# Side-chain replacements in a minibinder against an anti-sigma regulatory factor

The target was the anti-sigma regulatory factor, a serine/threonine protein kinase, from Desulfatibacillum.

Target sequence: MAVEIKLVVEADLKQVFLVGLAVNGICSHYPFTKLEGYLIETCVVEAVINVVKHAYEDPKGKELAVICRANKESMMFEVWDWGKGMDGLKPAALDFDPEDVTSLPESGMGLFIIQQVMDEVHYLSRDSKNVLTMTKKFTPQEPPHHAA

Starting minibinder sequence: NLERKRDLFKRLEKLIRKFRKFIKKAEKRLEEIRERREEDDSEENRREEEKEEEKLERLEYTAERLSEAAELLSEMIDEEERRERRRRRRRRR

This is the structural model for those sequences.
């Protein structure tokens, strides 16, 4: 049975950190390491910041949604907005070398983090319905021992 | 494996340094805006200060999260290195 948790909030930077805390807390109840929890939190927060700053000309009174969906192997994080589409979320916009930190533009930092952390990233924009989907596979736990 | 953890750690450090560079840049711009507001307290300058404060808050949040992740990863690396040193000493005895 798939588990689905929906967080609907105003498109307001003041609420972004609360969304991050909620996502981290959700992750702590799934087979993620503590490290993965912090990294996932960061990804979701950067995605939400992108919505607040870029999806709406006037974000006041607008909403966004973060949907967490889990199955046995992974958790999917969807960030939904109903504003204009964003070209800056496309992977082709991050054509830089991680070894050269001077080349990373400030506007691409969020997408870069998302692409380094998540196993799959997809962006769909259609008819004022936009969804960034980020998937993270659960970390396999090693059996206590097994070699005899 | 340990080599992959070390590689990830290097990548996190580079990213954290980039964020801290942007933080310093934002702090400098905010100081300049506040000085302008002392001389010209227009609505335009107040909005500019607010935007820069929000940007700084976002940059600091992300840098802090990445730093916590890097710290956890460093602890994991240190633990594995200590385990490897103990195994090597036992084999030599």

All structures were generated computationally, and every binding effect was predicted from them rather than measured.

Candidate 1. The starting design, the first incumbent, received Arg65Met, Ala69Val and Leu72Met in its second helix. Arg65 had packed against target Tyr38 and formed a salt bridge with Glu41, Ala69 had touched target Leu39, and Leu72 had met target Lys34 and Tyr38. The predicted verdict was that binding worsened, and the incumbent stayed. The candidate could not be placed reliably on the target. Losing the charge opposite Glu41 may have mattered, but no replacement could be blamed individually.

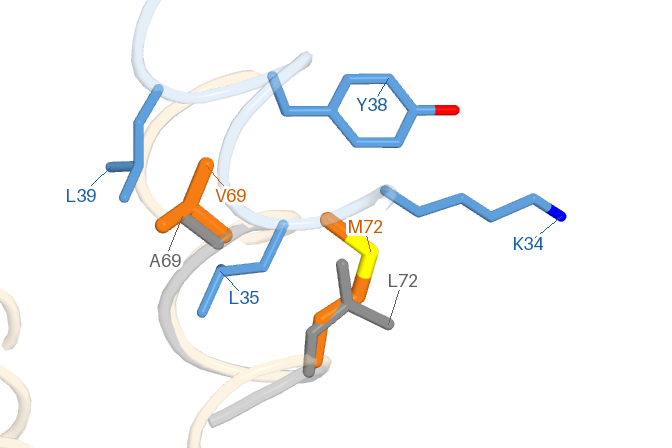
Binder replacements Leu72Met and Ala69Val, with old side chains gray and new ones orange, beside target Lys34, Leu35, Tyr38 and Leu39 in blue. In every panel, a dashed line is a polar contact in that particular model; the discussion ignores those that don't recur across predictions.

Candidate 2. Lys55Arg changed a second-helix residue that had formed a salt bridge with target Glu106. For this variant, modelled binding improved, and it became the incumbent. Arginine kept the bridge, while binder Leu59 gained contact with Glu106, binder Lys18 packed against target Thr102, and binder Lys14 lost its bridge to target Glu99. Arginine's longer reach and broader charged group may have let the neighboring residues settle more closely.

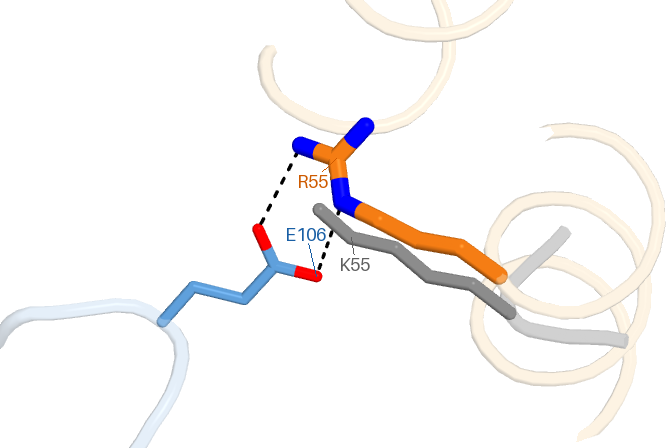
Lys55Arg in the binder, shown with target Glu106.

Candidate 3. Phe22Trp enlarged a first-helix ring that had rested on target Glu106 and Met109. The computed binding call was essentially no change, so the incumbent kept phenylalanine. Tryptophan held those contacts and reached target Pro105, and binder Glu57 met target Phe17. The site apparently had room for a larger ring without rewarding it.

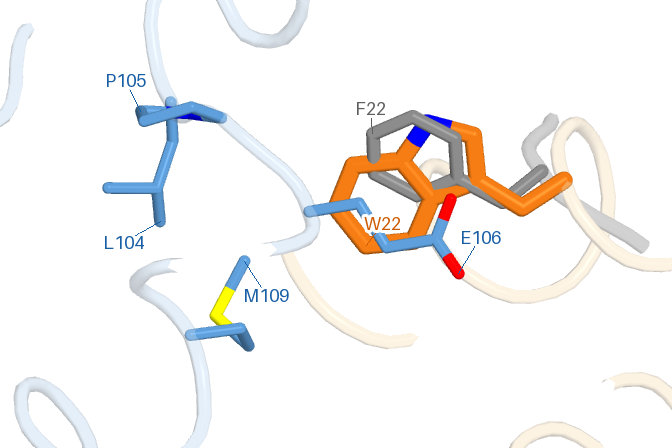
Phe22Trp beside target Leu104, Pro105, Glu106 and Met109.

Candidate 4. Glu54Phe replaced a second-helix glutamate that had touched target Leu13 and formed a salt bridge with target Lys53. Predicted affinity showed an improvement over the incumbent, and the replacement was carried forward. The ring packed against target Leu13, Phe17 and Ile49, and binder Glu57 also came against Phe17. Covering this hydrophobic patch was probably worth more than the bridge, since exposed charges are already well satisfied by water.

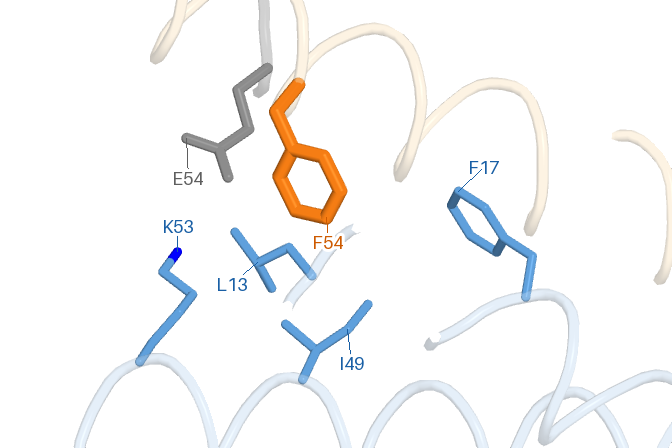
Glu54Phe with target Leu13, Phe17, Ile49 and Lys53.

Candidate 5. Phe19Tyr in the first helix came with Glu57Arg and Ala69Leu in the second. Phe19 had contacted target Met109 and Ile113, Glu57 target Phe17, and Ala69 target Leu39. Following these replacements, the complex showed severely impaired predicted binding, and all were discarded. Tyr19 kept only Met109, Arg57 stayed on Phe17, and Leu69 added target Leu35. Binder Arg65 and Glu68 both came away from target Tyr38. A hydroxyl in nonpolar surroundings or crowding at position 69 could each have contributed.

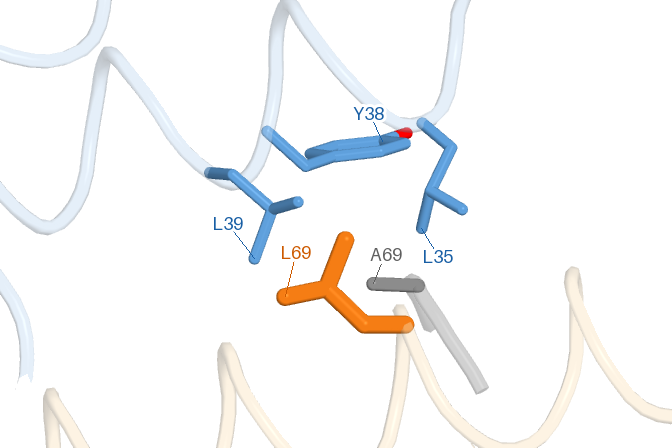
Ala69Leu near target Leu35, Tyr38 and Leu39.

Candidate 6. Phe22Tyr added a hydroxyl to the first-helix ring lying against target Glu106 and Met109. Per the model, binding moved neither clearly up nor down, and the incumbent remained. Tyrosine had the same partners, although binder Leu15 lost contact with Met109. Position 22 thus seemed tolerant of different aromatic side chains.

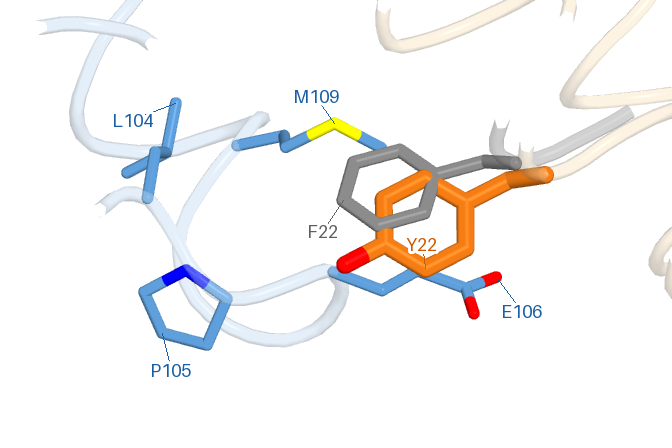
Phe22Tyr alongside target Leu104, Pro105, Glu106 and Met109.

Candidate 7. Phe19Trp and Thr62Tyr enlarged a residue on each helix. Phe19 had lain against target Met109 and Ile113, and Thr62 had hydrogen-bonded to target Glu46. The verdict on predicted binding was that it worsened, so neither was kept. Tyr62 preserved the hydrogen bond and spread over target Thr42, Glu46, Met109 and Ile113, while Trp19 exchanged Ile113 for target Glu106. Binder Leu15 lost Met109 and Ile113, and binder Ala69 lost target Leu39. The larger rings may have won their contacts by displacing useful packing.

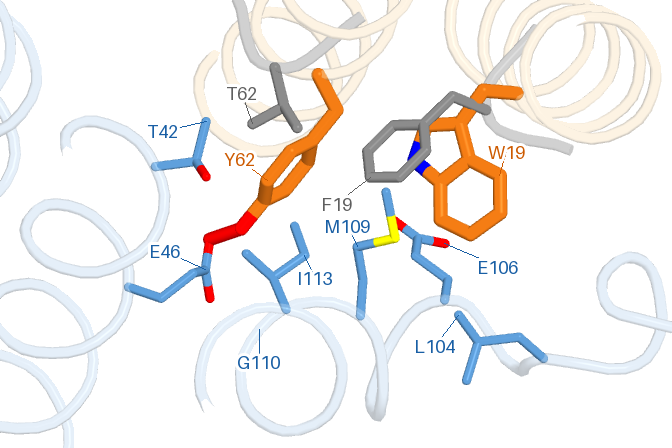
Thr62Tyr and Phe19Trp among target residues including Thr42, Glu46, Glu106, Met109 and Ile113.

Candidate 8. Tyr61His and Arg65Pro altered adjacent turns of the second helix. Tyr61 had packed against target Phe17, Glu41 and Val45 and hydrogen-bonded to Glu41, while Arg65 had bridged to that glutamate and touched target Tyr38. For this variant, expected binding deteriorated sharply, and the incumbent stood. His61 retained only Phe17, and Pro65 touched target Glu41 and Thr42 without a salt bridge. Binder Phe54 and Glu57 also left Phe17. Proline lacks the backbone hydrogen needed within a helix, making it a plausible cause, although its effect was not isolated.

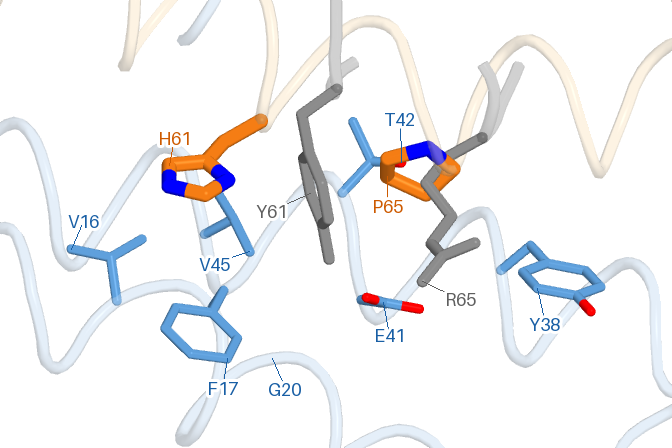
Arg65Pro and Tyr61His facing target residues including Phe17, Tyr38, Glu41, Thr42 and Val45.

Candidate 9. Tyr61Ile alone removed the ring that had spanned target Phe17, Glu41 and Val45, along with its hydrogen bond. The predicted binding call was a loss, and tyrosine stayed. Isoleucine merely grazed Val45, and binder Phe54 and Glu57 again lost Phe17. A short, branched side chain probably could not cover this surface as a large flat ring did, so hydrophobicity alone seemed insufficient.

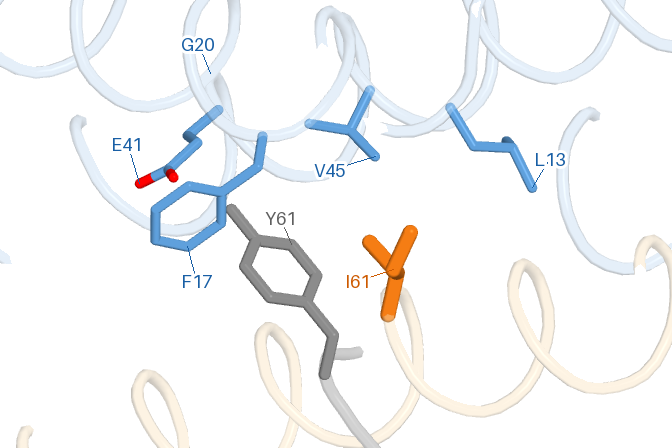
Tyr61Ile with target Leu13, Phe17, Gly20, Glu41 and Val45.

Candidate 10. Phe22Trp was paired with Met76Glu in the second helix. Phe22 had touched target Glu106 and Met109, whereas Met76 had made no consistent contact with the target. Computed affinity registered an improvement over the incumbent, and both replacements were adopted. Trp22 lay against target Leu104 and Met109, and Glu76 likewise found no lasting partner. The contacts did not explain the gain. Phe22Trp alone had been neutral in an earlier incumbent, which suggested an indirect contribution from Glu76 or an effect of the combination.

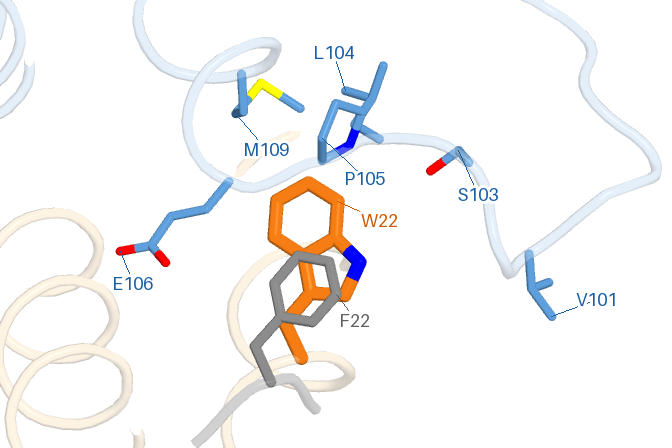
Phe22Trp near target Val101, Ser103, Leu104, Pro105, Glu106 and Met109.

Candidate 11. Phe19Trp, this time alone, enlarged the first-helix ring resting on target Met109 and Ile113. Following the replacement, the modelled complex showed impaired binding, and phenylalanine was retained. Tryptophan touched the same residues, so the contacts offered no explanation. Its greater bulk may simply have fitted less comfortably.

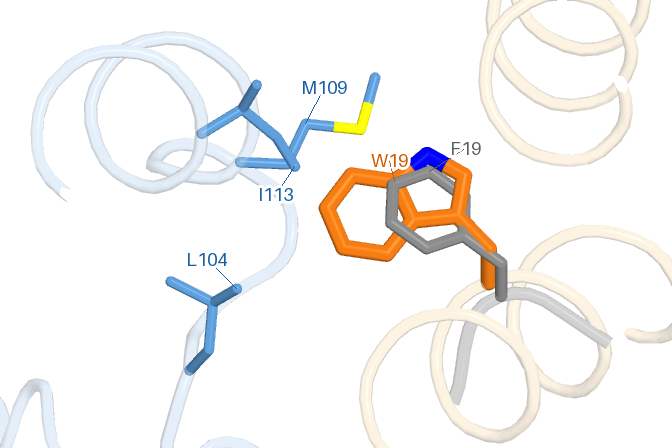
Phe19Trp beside target Leu104, Met109 and Ile113.

Candidate 12. Arg55Lys, Leu72Ile and Arg87Asn all fell in the second helix. Arg55 had packed against target Glu106 and Leu72 against target Lys34, Leu35 and Tyr38, while Arg87 had had no regular partner on the target. In the model, binding moved downward relative to the incumbent, which was kept. Lys55 formed a salt bridge with Glu106, Ile72 kept leucine's partners, and Asn87 remained unengaged. These contacts left the decline unexplained, though undoing Lys55Arg or introducing isoleucine, a poorer helix former than leucine, might have contributed.

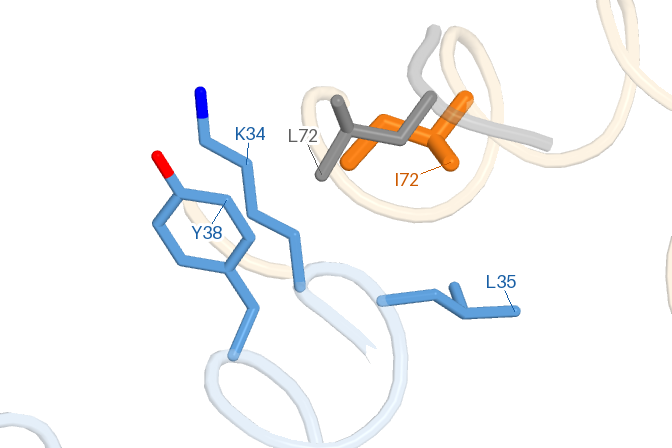
Leu72Ile with target Lys34, Leu35 and Tyr38.

Candidate 13. Leu15Gln put an amide in the first helix where leucine had contacted target Met109 and Phe112. The computed verdict was that binding worsened greatly, and the replacement was dropped. No dependable bound arrangement emerged, so new contacts could not be assigned. Glutamine probably suited this nonpolar surface poorly, because burying an amide without hydrogen-bond partners is costly.

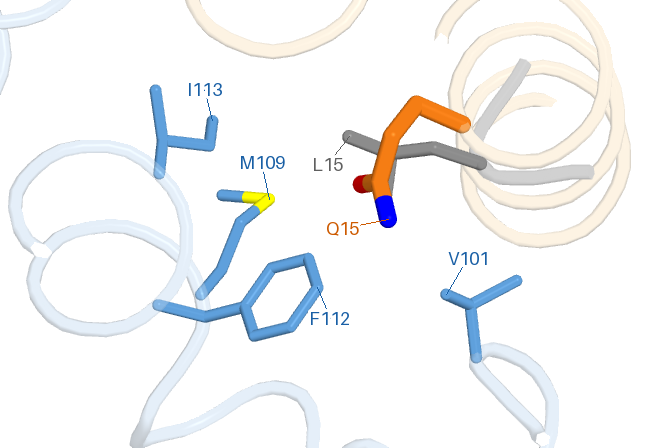
Leu15Gln shown with target Val101, Met109, Phe112 and Ile113.

Candidate 14. Arg11Leu in the first helix accompanied Glu68Lys in the second. Arg11 had only brushed target Gln116, and Glu68 had leaned on target Tyr38. For this variant, predicted binding improved, making it the incumbent. Leu11 packed against target Phe112 and Gln116, Lys68 kept Tyr38, and binder Arg58 no longer sat near the like charge of target Lys53. Wider hydrophobic coverage and reduced repulsion were both plausible reasons, but the credit could not be divided between the replacements.

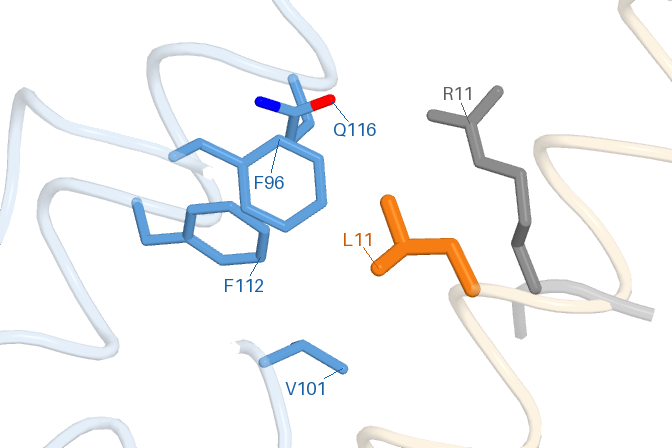
Arg11Leu near target Phe96, Val101, Phe112 and Gln116.

Candidate 15. Leu15Tyr replaced the first-helix leucine, which by then touched target Val101, Met109 and Phe112. The modelled binding call was a large loss, and the incumbent held. Tyrosine retained only Val101, and binder Leu11 lost Phe112. The rigid, polar-tipped ring apparently could not occupy leucine's place and disturbed the packing one helical turn away.

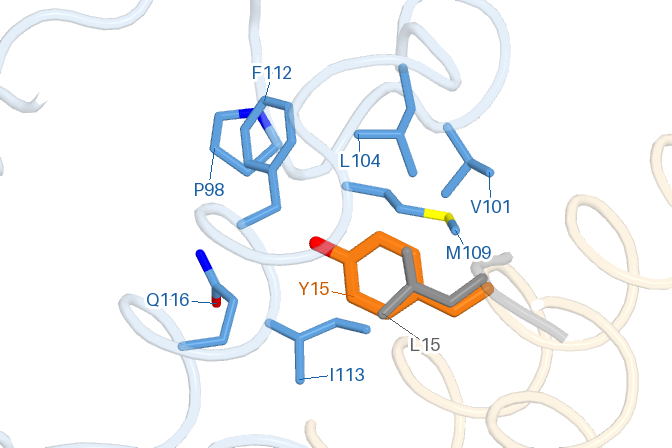
Leu15Tyr among target residues including Val101, Met109, Phe112 and Ile113.

Candidate 16. Leu15Ile, Tyr61Phe and Arg65Lys made conservative changes across both helices. Leu15 had touched target Val101, Met109 and Phe112. Tyr61 had covered target Phe17, Glu41 and Val45, hydrogen-bonding to Glu41, and Arg65 had met target Tyr38 and bridged to Glu41. Predicted affinity marked an improvement over the incumbent, and all three were kept. Ile15 exchanged Val101 for target Ile113, Phe61 preserved the ring's packing without the hydrogen bond, and Lys65 maintained arginine's contacts. Binder Phe54 reached target Val16, and binder Thr62 and Leu66 met target Thr42. Together the replacements may have seated the helices more snugly, though none was tested alone.

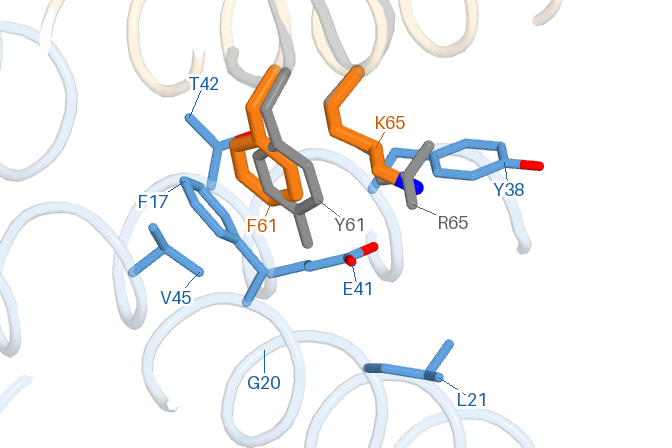
Tyr61Phe and Arg65Lys opposite target residues including Phe17, Tyr38, Glu41, Thr42 and Val45.

Candidate 16 was the best design overall, with a confidently modelled interface and far better predicted binding than the start. It carried Arg11Leu, Leu15Ile, Phe22Trp, Glu54Phe, Lys55Arg, Tyr61Phe, Arg65Lys, Glu68Lys and Met76Glu.

Final minibinder sequence: NLERKRDLFKLLEKIIRKFRKWIKKAEKRLEEIRERREEDDSEENRREEEKEEFRLERLEFTAEKLSKAAELLSEEIDEEERRERRRRRRRRR

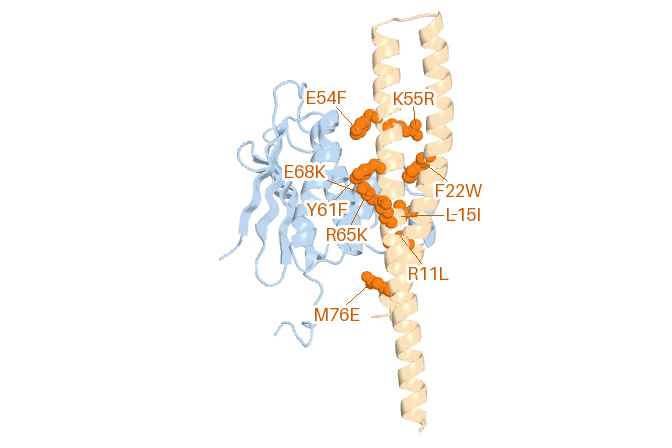
The whole final complex, with the target pale blue, the binder pale orange and side chains that differ from the start as orange spheres.

On the binder's first helix, the predictions favored closely fitted nonpolar side chains over target Met109, Phe112 and Ile113. That meant leucine or isoleucine at position 15 and phenylalanine at 19, with leucine at 11 extending the patch as part of a favorable pair. Position 22 was more permissive, accepting phenylalanine, tyrosine or tryptophan.

On the second helix, they favored aromatic rings at binder positions 54 and 61, covering target Leu13, Phe17, Val45 and Ile49, and the ring at 61 appeared to matter more than its hydroxyl. Positive side chains complemented the target's glutamates, with binder Arg55 facing Glu106, Arg58 bridging Glu46 and Glu106, and lysine or arginine at 65 facing Glu41. Binder Thr62 supplied a hydrogen bond to target Glu46, while binder Ala69, Leu72 and Leu73 covered target Leu35, Tyr38 and Leu39.

The predictions argued against glutamine or tyrosine at binder position 15, tryptophan at 19 and isoleucine at 61. Tyrosine at 19 or 62, proline or methionine at 65 and larger residues at 69 were also suspect, though tried only in combinations. Overall, the models favored covering the target's hydrophobic patches and pairing its glutamates with side chains that left their neighbors' packing intact.